The starting design is a 93-residue minibinder against a transcription activator effector-binding protein from Bacillaceae.

Target sequence: MIQNSIATFKCEVVQRKLQLVGKSATGNFPQSFPEVAMNVQQDFENRRDEVNHVVDHEVIYCPYLANSLIATYFACVEVNEFSSILDGMMAISIPMTTYAKISCSNKTVDKGYEKIFYWMKENGYRQESLEKAFPMEVFYFEDDVEEEIVELYIPIIN

Starting design: KQRFPGFYAPELKEIIENSPSPIARTVARFYLQLYKLRNAVSLDTYMKLYRILRDILERFARGEITADEARELWIAAMREAGVTEEEIEEALQ

Folding the sequences together gives this model.
């Protein structure tokens, strides 16, 4: 039996350059979360079809920034070129960035974080400062399934 | 749909381990307990528990109740929502 679309916890180093269009929200951390993040995801999903030049409508990129006071969460799609910015949305240009990446699922994201940070430690990778690069969660939407692929991207010092 | 943001589990652990504020560390421990239930309950139940816990912890942070009282209120909320004793014990570890 071939196992497909299930969390593999495969860790690797990748480089990505991304153009994202989406929405963001900020709230007090931890007391406003997960609600703030879920609300921005829903707000963007309601308007996702308005975005032009989308690479894949079913892949949602969620950069985030958090500390012990506040967090900002994004819900975006990748575009292959920017157009006029829609009211209430923003464009994010992410330069070529090196990431430690792990493939997990919506049900195993906490285990995914534990594994990618352990793997980074074992291989001598350190997370890049938030001043320079945001980590992100990448959701692969798939209708009619309970478990969906999620990839976690941790920017690392090159 | 179950696109639960995962990032705050590692961020809560960071607060628990490194915050100089005893109140912040305690609040983060409670939120981590809730996060551990995310796969055991429906999203609707999770969000109801989240709102209850937030209210409990606001009272704790204001000094209106102790950490022990907050824990008792939180356990009662989980039971009322139908969380099993085994699931509660696991979340509290």
């Amino acid at each position: 039996m071939i196992q497909n679309s299930i969390a593999t916890f495969k860790c690797e180093v990748v480089q990505r350059k991304l153009q994202l269009v989406g929405k963001s929200a900020t709230g007090n951390f931890p007391q406003s979360f997960p609600e703030v993040a879920m609300n921005v995801q829903q707000d963007f999903e309601n308007r996702r079809d308005e975005v032009n030049h989308v690479v894949d409508h079913e892949v949602i990129y969620c950069p985030y920034l958090a500390n012990s006071l506040i967090a900002t969460y994004f819900a975006c799609v990748e575009v292959n070129e920017f157009s006029s910015i829609l009211d209430g949305m923003m464009a994010i240009s992410i330069p070529m960035t090196t990431y430690a990446k792990i493939s997990c699922s919506n049900k195993t994201v906490d285990k995914g974080y534990e594994k990618i940070f352990y793997w980074m430690k074992e291989n001598g990778y350190r997370q890049e400062s938030l001043e320079k690069a945001f980590p992100m969660e990448v959701f692969y939407f798939e209708d009619d399934v309970e478990e969906e692929i999620v990839e976690l991207y941790i920017p690392i010092i090159n | 749909k179950q696109r639960f943001p995962g990032f705050y589990a590692p961020e809560l652990k960071e607060i628990i381990e490194n915050s100089p504020s005893p109140i912040a560390r305690t609040v983060a421990r409670f939120y981590l307990q809730l996060y551990k239930l995310r796969n055991a309950v429906s999203l609707d139940t999770y969000m109801k528990l989240y709102r209850i816990l937030r209210d409990i912890l606001e009272r704790f942070a204001r000094g209106e109740i102790t950490a022990d009282e907050a824990r008792e209120l939180w356990i009662a909320a989980m039971r009322e929502a139908g969380v099993t004793e085994e699931e509660i014990e696991e979340a509290l570890q």

All structures and outcomes here are computed predictions of the interface, and none has been tested by experiment.

The binder's N-terminal loop and first helix lie along a largely aromatic surface, with binder Phe7 among target Phe29, Phe33, Tyr64, Ala66, Ala71 and Tyr73. The second helix meets target Lys107 and Asp110, while the third covers target Pro34, Glu35 and Met38. Each design is built on the best design so far and compared with it, and only improvements are carried forward.

## Design 1: L12E+R38N

Binder Leu12 rests against target Phe29 and Pro30, and binder Arg38 forms a salt bridge with target Asp110. With both replaced, the design is predicted to bind far worse. The model finds no reliable placement for it, so its contacts are unknown. A charge beside a nonpolar patch and the loss of an ion pair could both contribute.

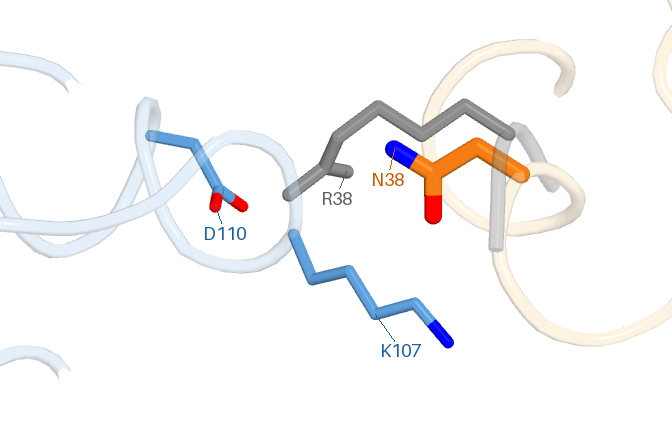
R38N, overlaid on the earlier design's pose near target Lys107 and Asp110, with the old side chain gray, the new one orange and target residues blue. Here and below, any dashes link polar atoms that lie close in one sampled model; the discussion ignores those that don't recur across predictions.

## Design 2: G6A+E11K

In the first helix, Gly6 makes a backbone hydrogen bond to target Glu137, and Glu11 touches target Phe29 and Ala66. Predicted binding is about the same, so the starting design stays. Ala6 keeps the bond and adds packing on target Val109, Tyr113 and Glu137, while Lys11 has the same partners as the glutamate. Polar contacts lost elsewhere may offset the added packing.

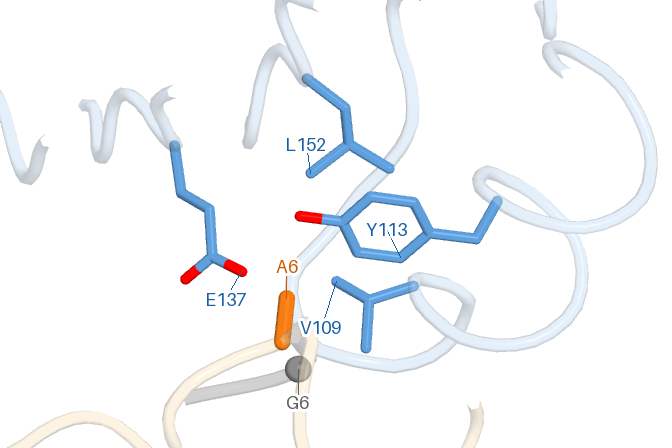
G6A with target Val109, Tyr113, Glu137 and Leu152.

## Design 3: E11I

This substitution changes only Glu11, the neighbor of target Phe29 and Ala66. The result is expected to be a stronger binder and becomes the best design so far. Ile11 touches the same residues, so the likely gain is chemical: a hydrocarbon side chain suits an aromatic ring and a methyl group better than a charged one does.

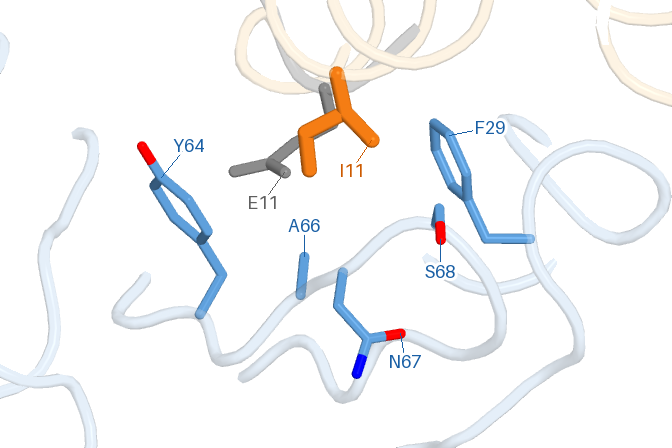
E11I with target Phe29, Tyr64, Ala66, Asn67 and Ser68.

## Design 4: R38H

Arg38, in the second helix, lies against target Asp110 and pairs with its charge. Histidine here is expected to hurt, and arginine stays. His38 makes no stable contact with the target, probably because it is too short, and too seldom charged, to replace the salt bridge.

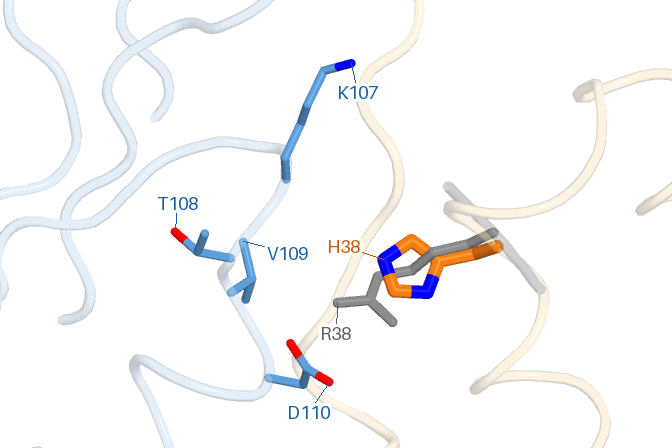
R38H with target Lys107, Thr108, Val109 and Asp110.

## Design 5: Y35W

Tyr35, a turn away on the same binder helix, also touches target Asp110. With tryptophan the design is more likely to bind, by the model, and the substitution is carried forward. Trp35 packs against target Val109 and Asp110 and hydrogen-bonds to the latter. Elsewhere, binder Phe7 reaches target Tyr113 and binder Ile11 reaches target Asn67, so the benefit may reflect a small adjustment of the whole interface.

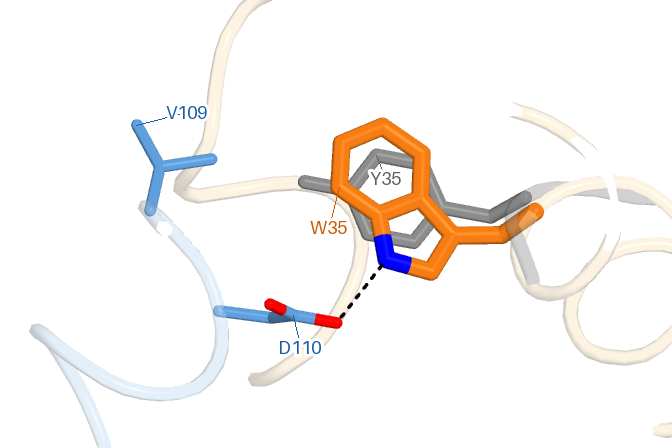
Y35W with target Val109 and Asp110.

## Design 6: F4L+R51Y

Phe4, in the binder's loop, covers target Pro34 and Met38, while Arg51 in the third helix now only grazes target Glu35. The pair is expected to help, and both substitutions are kept. Leu4 retains the contact with Pro34, and Tyr51 lies against Glu35 and hydrogen-bonds to it. Binder Gln2 also engages target Met38. A closer fit along this target helix is plausible, but neither substitution can be credited alone.

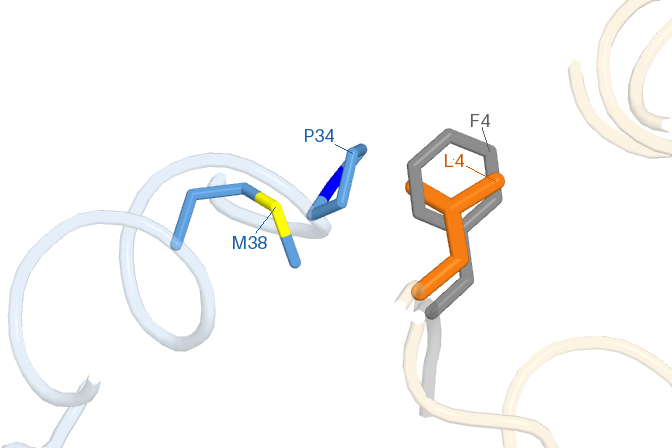
F4L with target Pro34 and Met38.

## Design 7: L4V+R54A

Binder Leu4 sits on target Pro34, and Arg54 in the third helix touches target Gln31 and forms a salt bridge with Glu35. Shortening both gives a design expected to be a much weaker binder, and it is set aside. No dependable bound structure emerges. Alanine cannot form the salt bridge and valine may fall short of the proline, but the two effects are not separated.

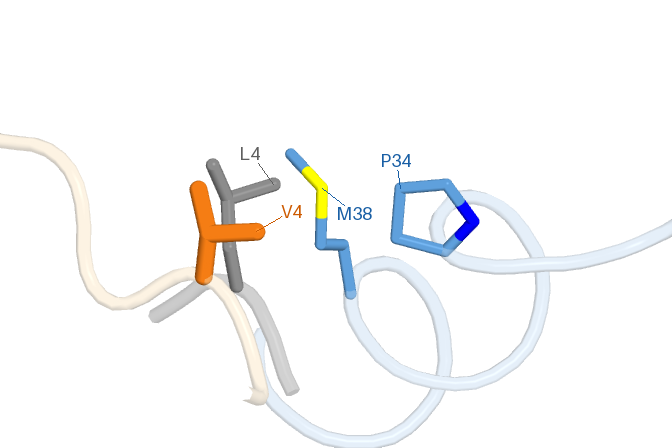
L4V with target Pro34 and Met38.

## Design 8: Q2D+F7V

Gln2, in the binder's loop, touches target Met38 and bonds to its backbone, while binder Phe7 fills the aromatic pocket. This design is predicted to bind worse and is not kept. Val7 holds the backbone bond to target Glu137 and still touches Phe33, Tyr64 and Tyr113, but loses Phe29, Ala66, Ala71 and Tyr73. Asp2 instead bonds through its backbone to target Asn106. An underfilled pocket is a likely cause, though the loop change may share the blame.

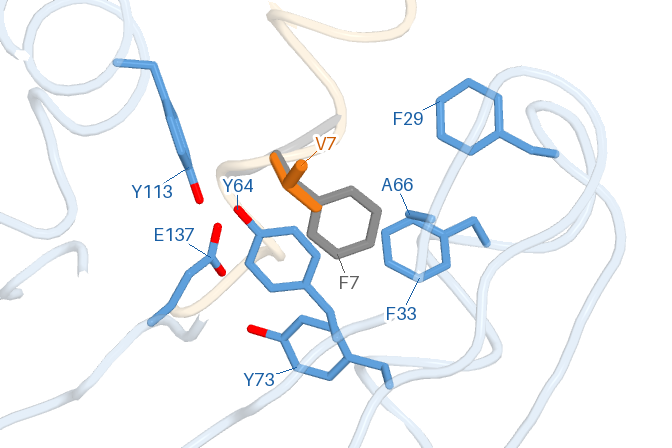
F7V with target Phe29, Phe33, Tyr64, Ala66, Tyr73, Tyr113 and Glu137.

## Design 9: L4F+Y8R

Binder Leu4 contacts target Pro34. Tyr8, in the first helix, lies against target Phe29, Pro30 and Phe33 and bonds to the backbone of the last two. By the model, the substituted design is far less likely to bind, so neither change is retained. Phe4 leaves Pro34 and only brushes target Glu137 and Phe139, Arg8 meets target Phe29, Phe33 and Pro34, and binder Gln2 loses Met38. A displaced loop and a charge on a nonpolar surface are both possible causes.

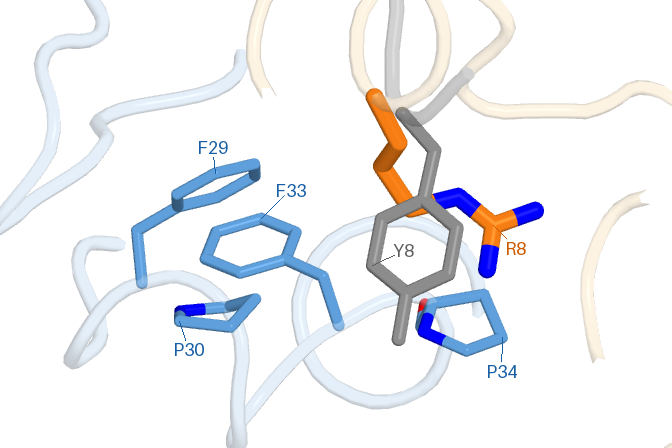
Y8R with target Phe29, Pro30, Phe33 and Pro34.

## Design 10: R3H+Y8Q

Arg3, in the binder's loop, touches target Asn106, Phe139 and Phe141 and pairs with Glu148, while binder Tyr8 sits on target Phe29, Pro30 and Phe33. The new design is predicted to bind better and becomes the best design so far. His3 keeps the arginine's packing and its backbone bond to target Gln41, with a hydrogen bond to Glu148 replacing the salt bridge. Gln8 touches target Phe29, Phe33 and Pro34 without the tyrosine's hydrogen bonds. These contacts do not readily explain the gain.

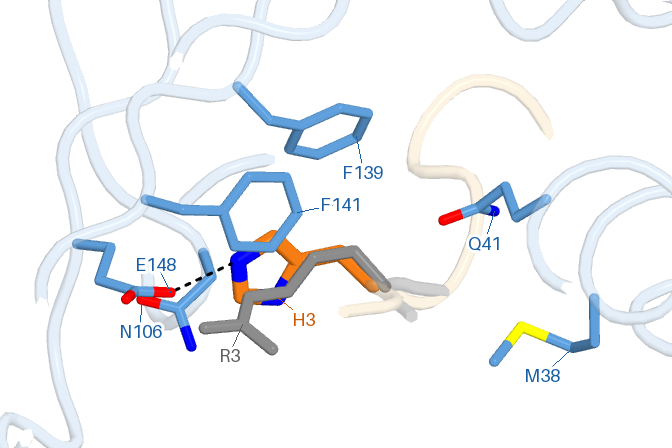
R3H with target Met38, Gln41, Asn106, Phe139, Phe141 and Glu148.

## Design 11: P10L

Pro10, in the first helix, rests on target Tyr113. Leucine is expected neither to help nor to hurt, and proline stays. Leu10 also reaches target Phe117, but the salt bridge from binder Lys13 to target Glu114 disappears, which may cancel any benefit.

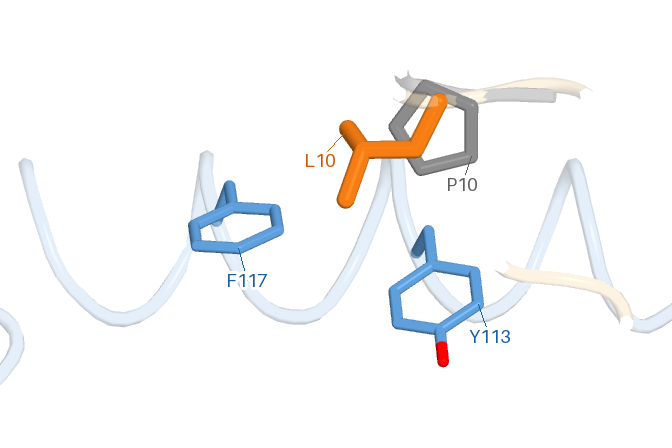
P10L with target Tyr113 and Phe117.

## Design 12: W35H

Binder Trp35 covers target Val109 and Asp110 and hydrogen-bonds to the aspartate. With histidine, the design is about as likely to bind, by the model, and tryptophan is retained. His35 keeps the hydrogen bond but gives up the packing, which suggests that the large ring is dispensable in this background.

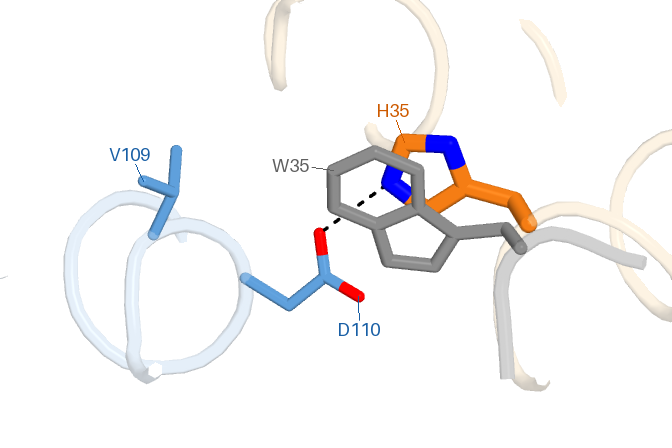
W35H with target Val109 and Asp110.

## Design 13: W35I

The same Trp35, next to target Val109 and Asp110, now becomes a side chain that cannot hydrogen-bond. Predicted binding is again essentially unchanged, and the substitution is not adopted. Ile35 makes only glancing contact with Asp110, while binder Arg38 picks up target Val109. The hydrogen bond therefore seems dispensable too, and direct contacts leave tryptophan's earlier advantage over tyrosine unexplained.

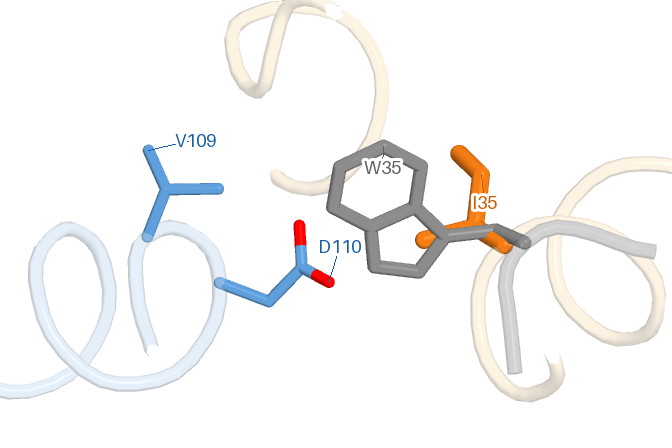
W35I with target Val109 and Asp110.

## Design 14: L43M

Leu43, in the third helix, leans on target Met38. The methionine variant is expected to be about as strong a binder, so leucine remains. Met43 makes the same contact, as might be anticipated from a nonpolar side chain of similar size.

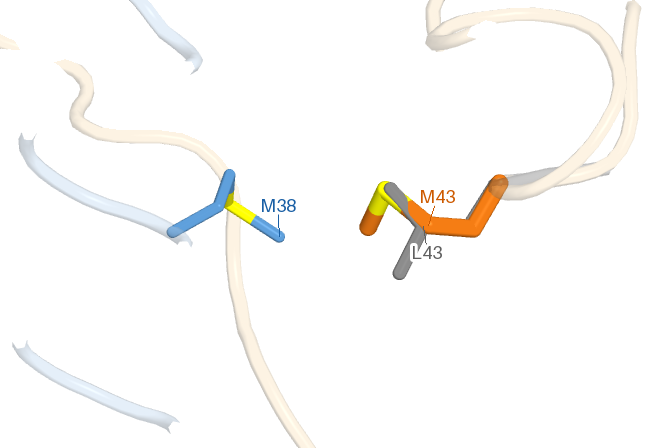
L43M with target Met38.

## Design 15: H3R+I11L

Binder His3 lies against target Asn106, Phe139 and Phe141 and bonds to Glu148, and binder Ile11 touches target Phe29 and Ala66. The pair makes little difference to predicted binding and is not carried forward. Arg3 restores the salt bridge to Glu148, and Leu11 adds target Asn67 to the isoleucine's partners. Both positions appear to accept either residue, although opposing effects could be cancelling.

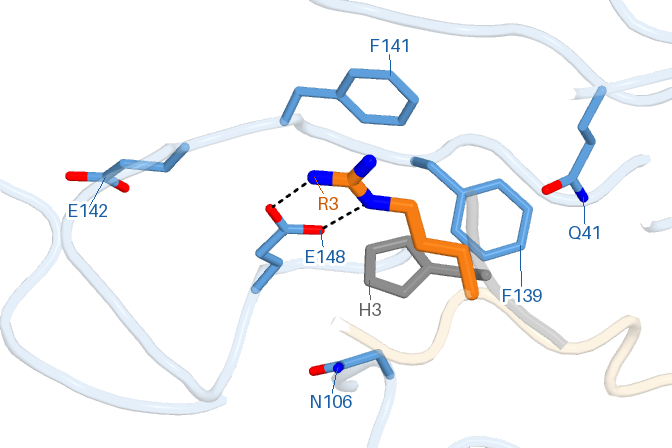
H3R with target Gln41, Asn106, Phe139, Phe141, Glu142 and Glu148.

## Design 16: P10V

Valine replaces binder Pro10, which contacts target Tyr113. The design is predicted to bind about equally well, and proline again stays. Like leucine, Val10 extends to target Phe117, suggesting that extra nonpolar contact at this spot adds little.

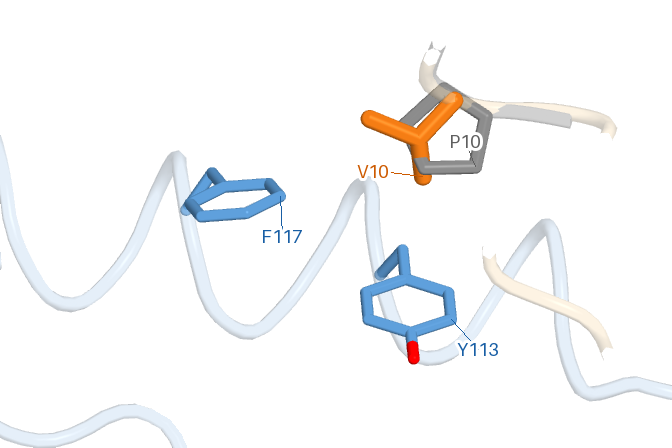
P10V with target Tyr113 and Phe117.

## Design 17: I15D+Y50K

Ile15, in the first helix, touches target Phe29 and Ser68. Tyr50, in the third, spans target Phe33, Pro34 and Glu35 and bonds to the backbone of Gln31. Together the substitutions are expected to hurt greatly, and both are dropped. Asp15 hydrogen-bonds to Ser68 but loses Phe29. Lys50 bonds to the target backbone and pairs with Glu35, but no longer packs against Phe33 or Pro34. The new polar contacts probably cannot repay the lost nonpolar packing and the cost of drawing charges out of water.

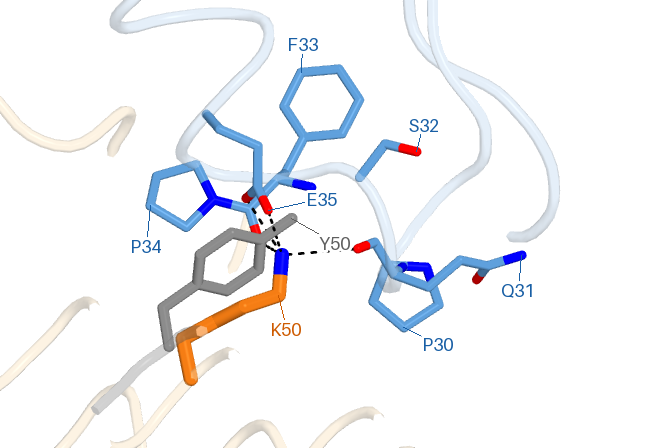
Y50K with target Pro30, Gln31, Ser32, Phe33, Pro34 and Glu35.

## The best design and what the predictions favor

Design 10 is the best overall. It differs from the start by R3H+F4L+Y8Q+E11I+Y35W+R51Y, is predicted to bind far better, and has a confidently modelled interface.

Final sequence: KQHLPGFQAPILKEIIENSPSPIARTVARFYLQLWKLRNAVSLDTYMKLYYILRDILERFARGEITADEARELWIAAMREAGVTEEEIEEALQ

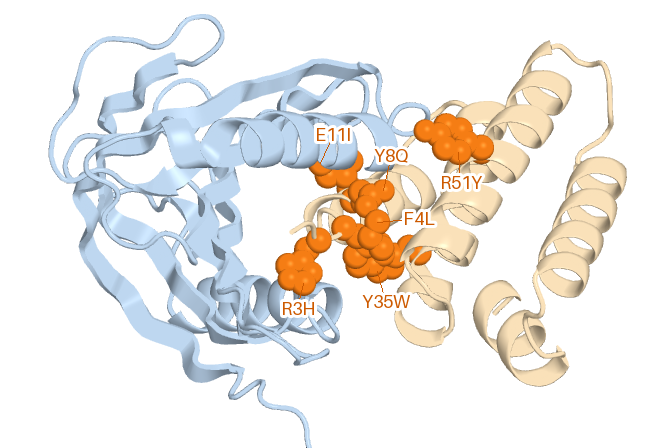
The whole final complex, with the target pale blue, the binder pale orange and the side chains that differ from the start as orange spheres.

The predictions favor a nonpolar center over target Phe29, Phe33 and Pro34. On the binder, this means a large aromatic residue at position 7, aliphatic residues at 11, 12 and 15, and tyrosine at 50. Of these, only position 11 is changed alone, so the other preferences are inferred from pairs. Around that center, the model favors partners for the target's acids: arginine at binder position 38 for target Asp110 and, on paired evidence, tyrosine at 51 and arginine at 54 for target Glu35.

Near the binder's N-terminus, the favored combination has histidine or arginine at 3, leucine at 4 and neutral glutamine at 8. Other positions are permissive: 35 takes tryptophan, histidine or isoleucine, 10 takes proline, leucine or valine, and 43 takes leucine or methionine. The predictions argue against shortening Arg38 and, again from paired substitutions, against shrinking Phe7, trimming Leu4 together with Arg54, or placing charges at 8, 12, 15 or 50, even where those charges make new hydrogen bonds.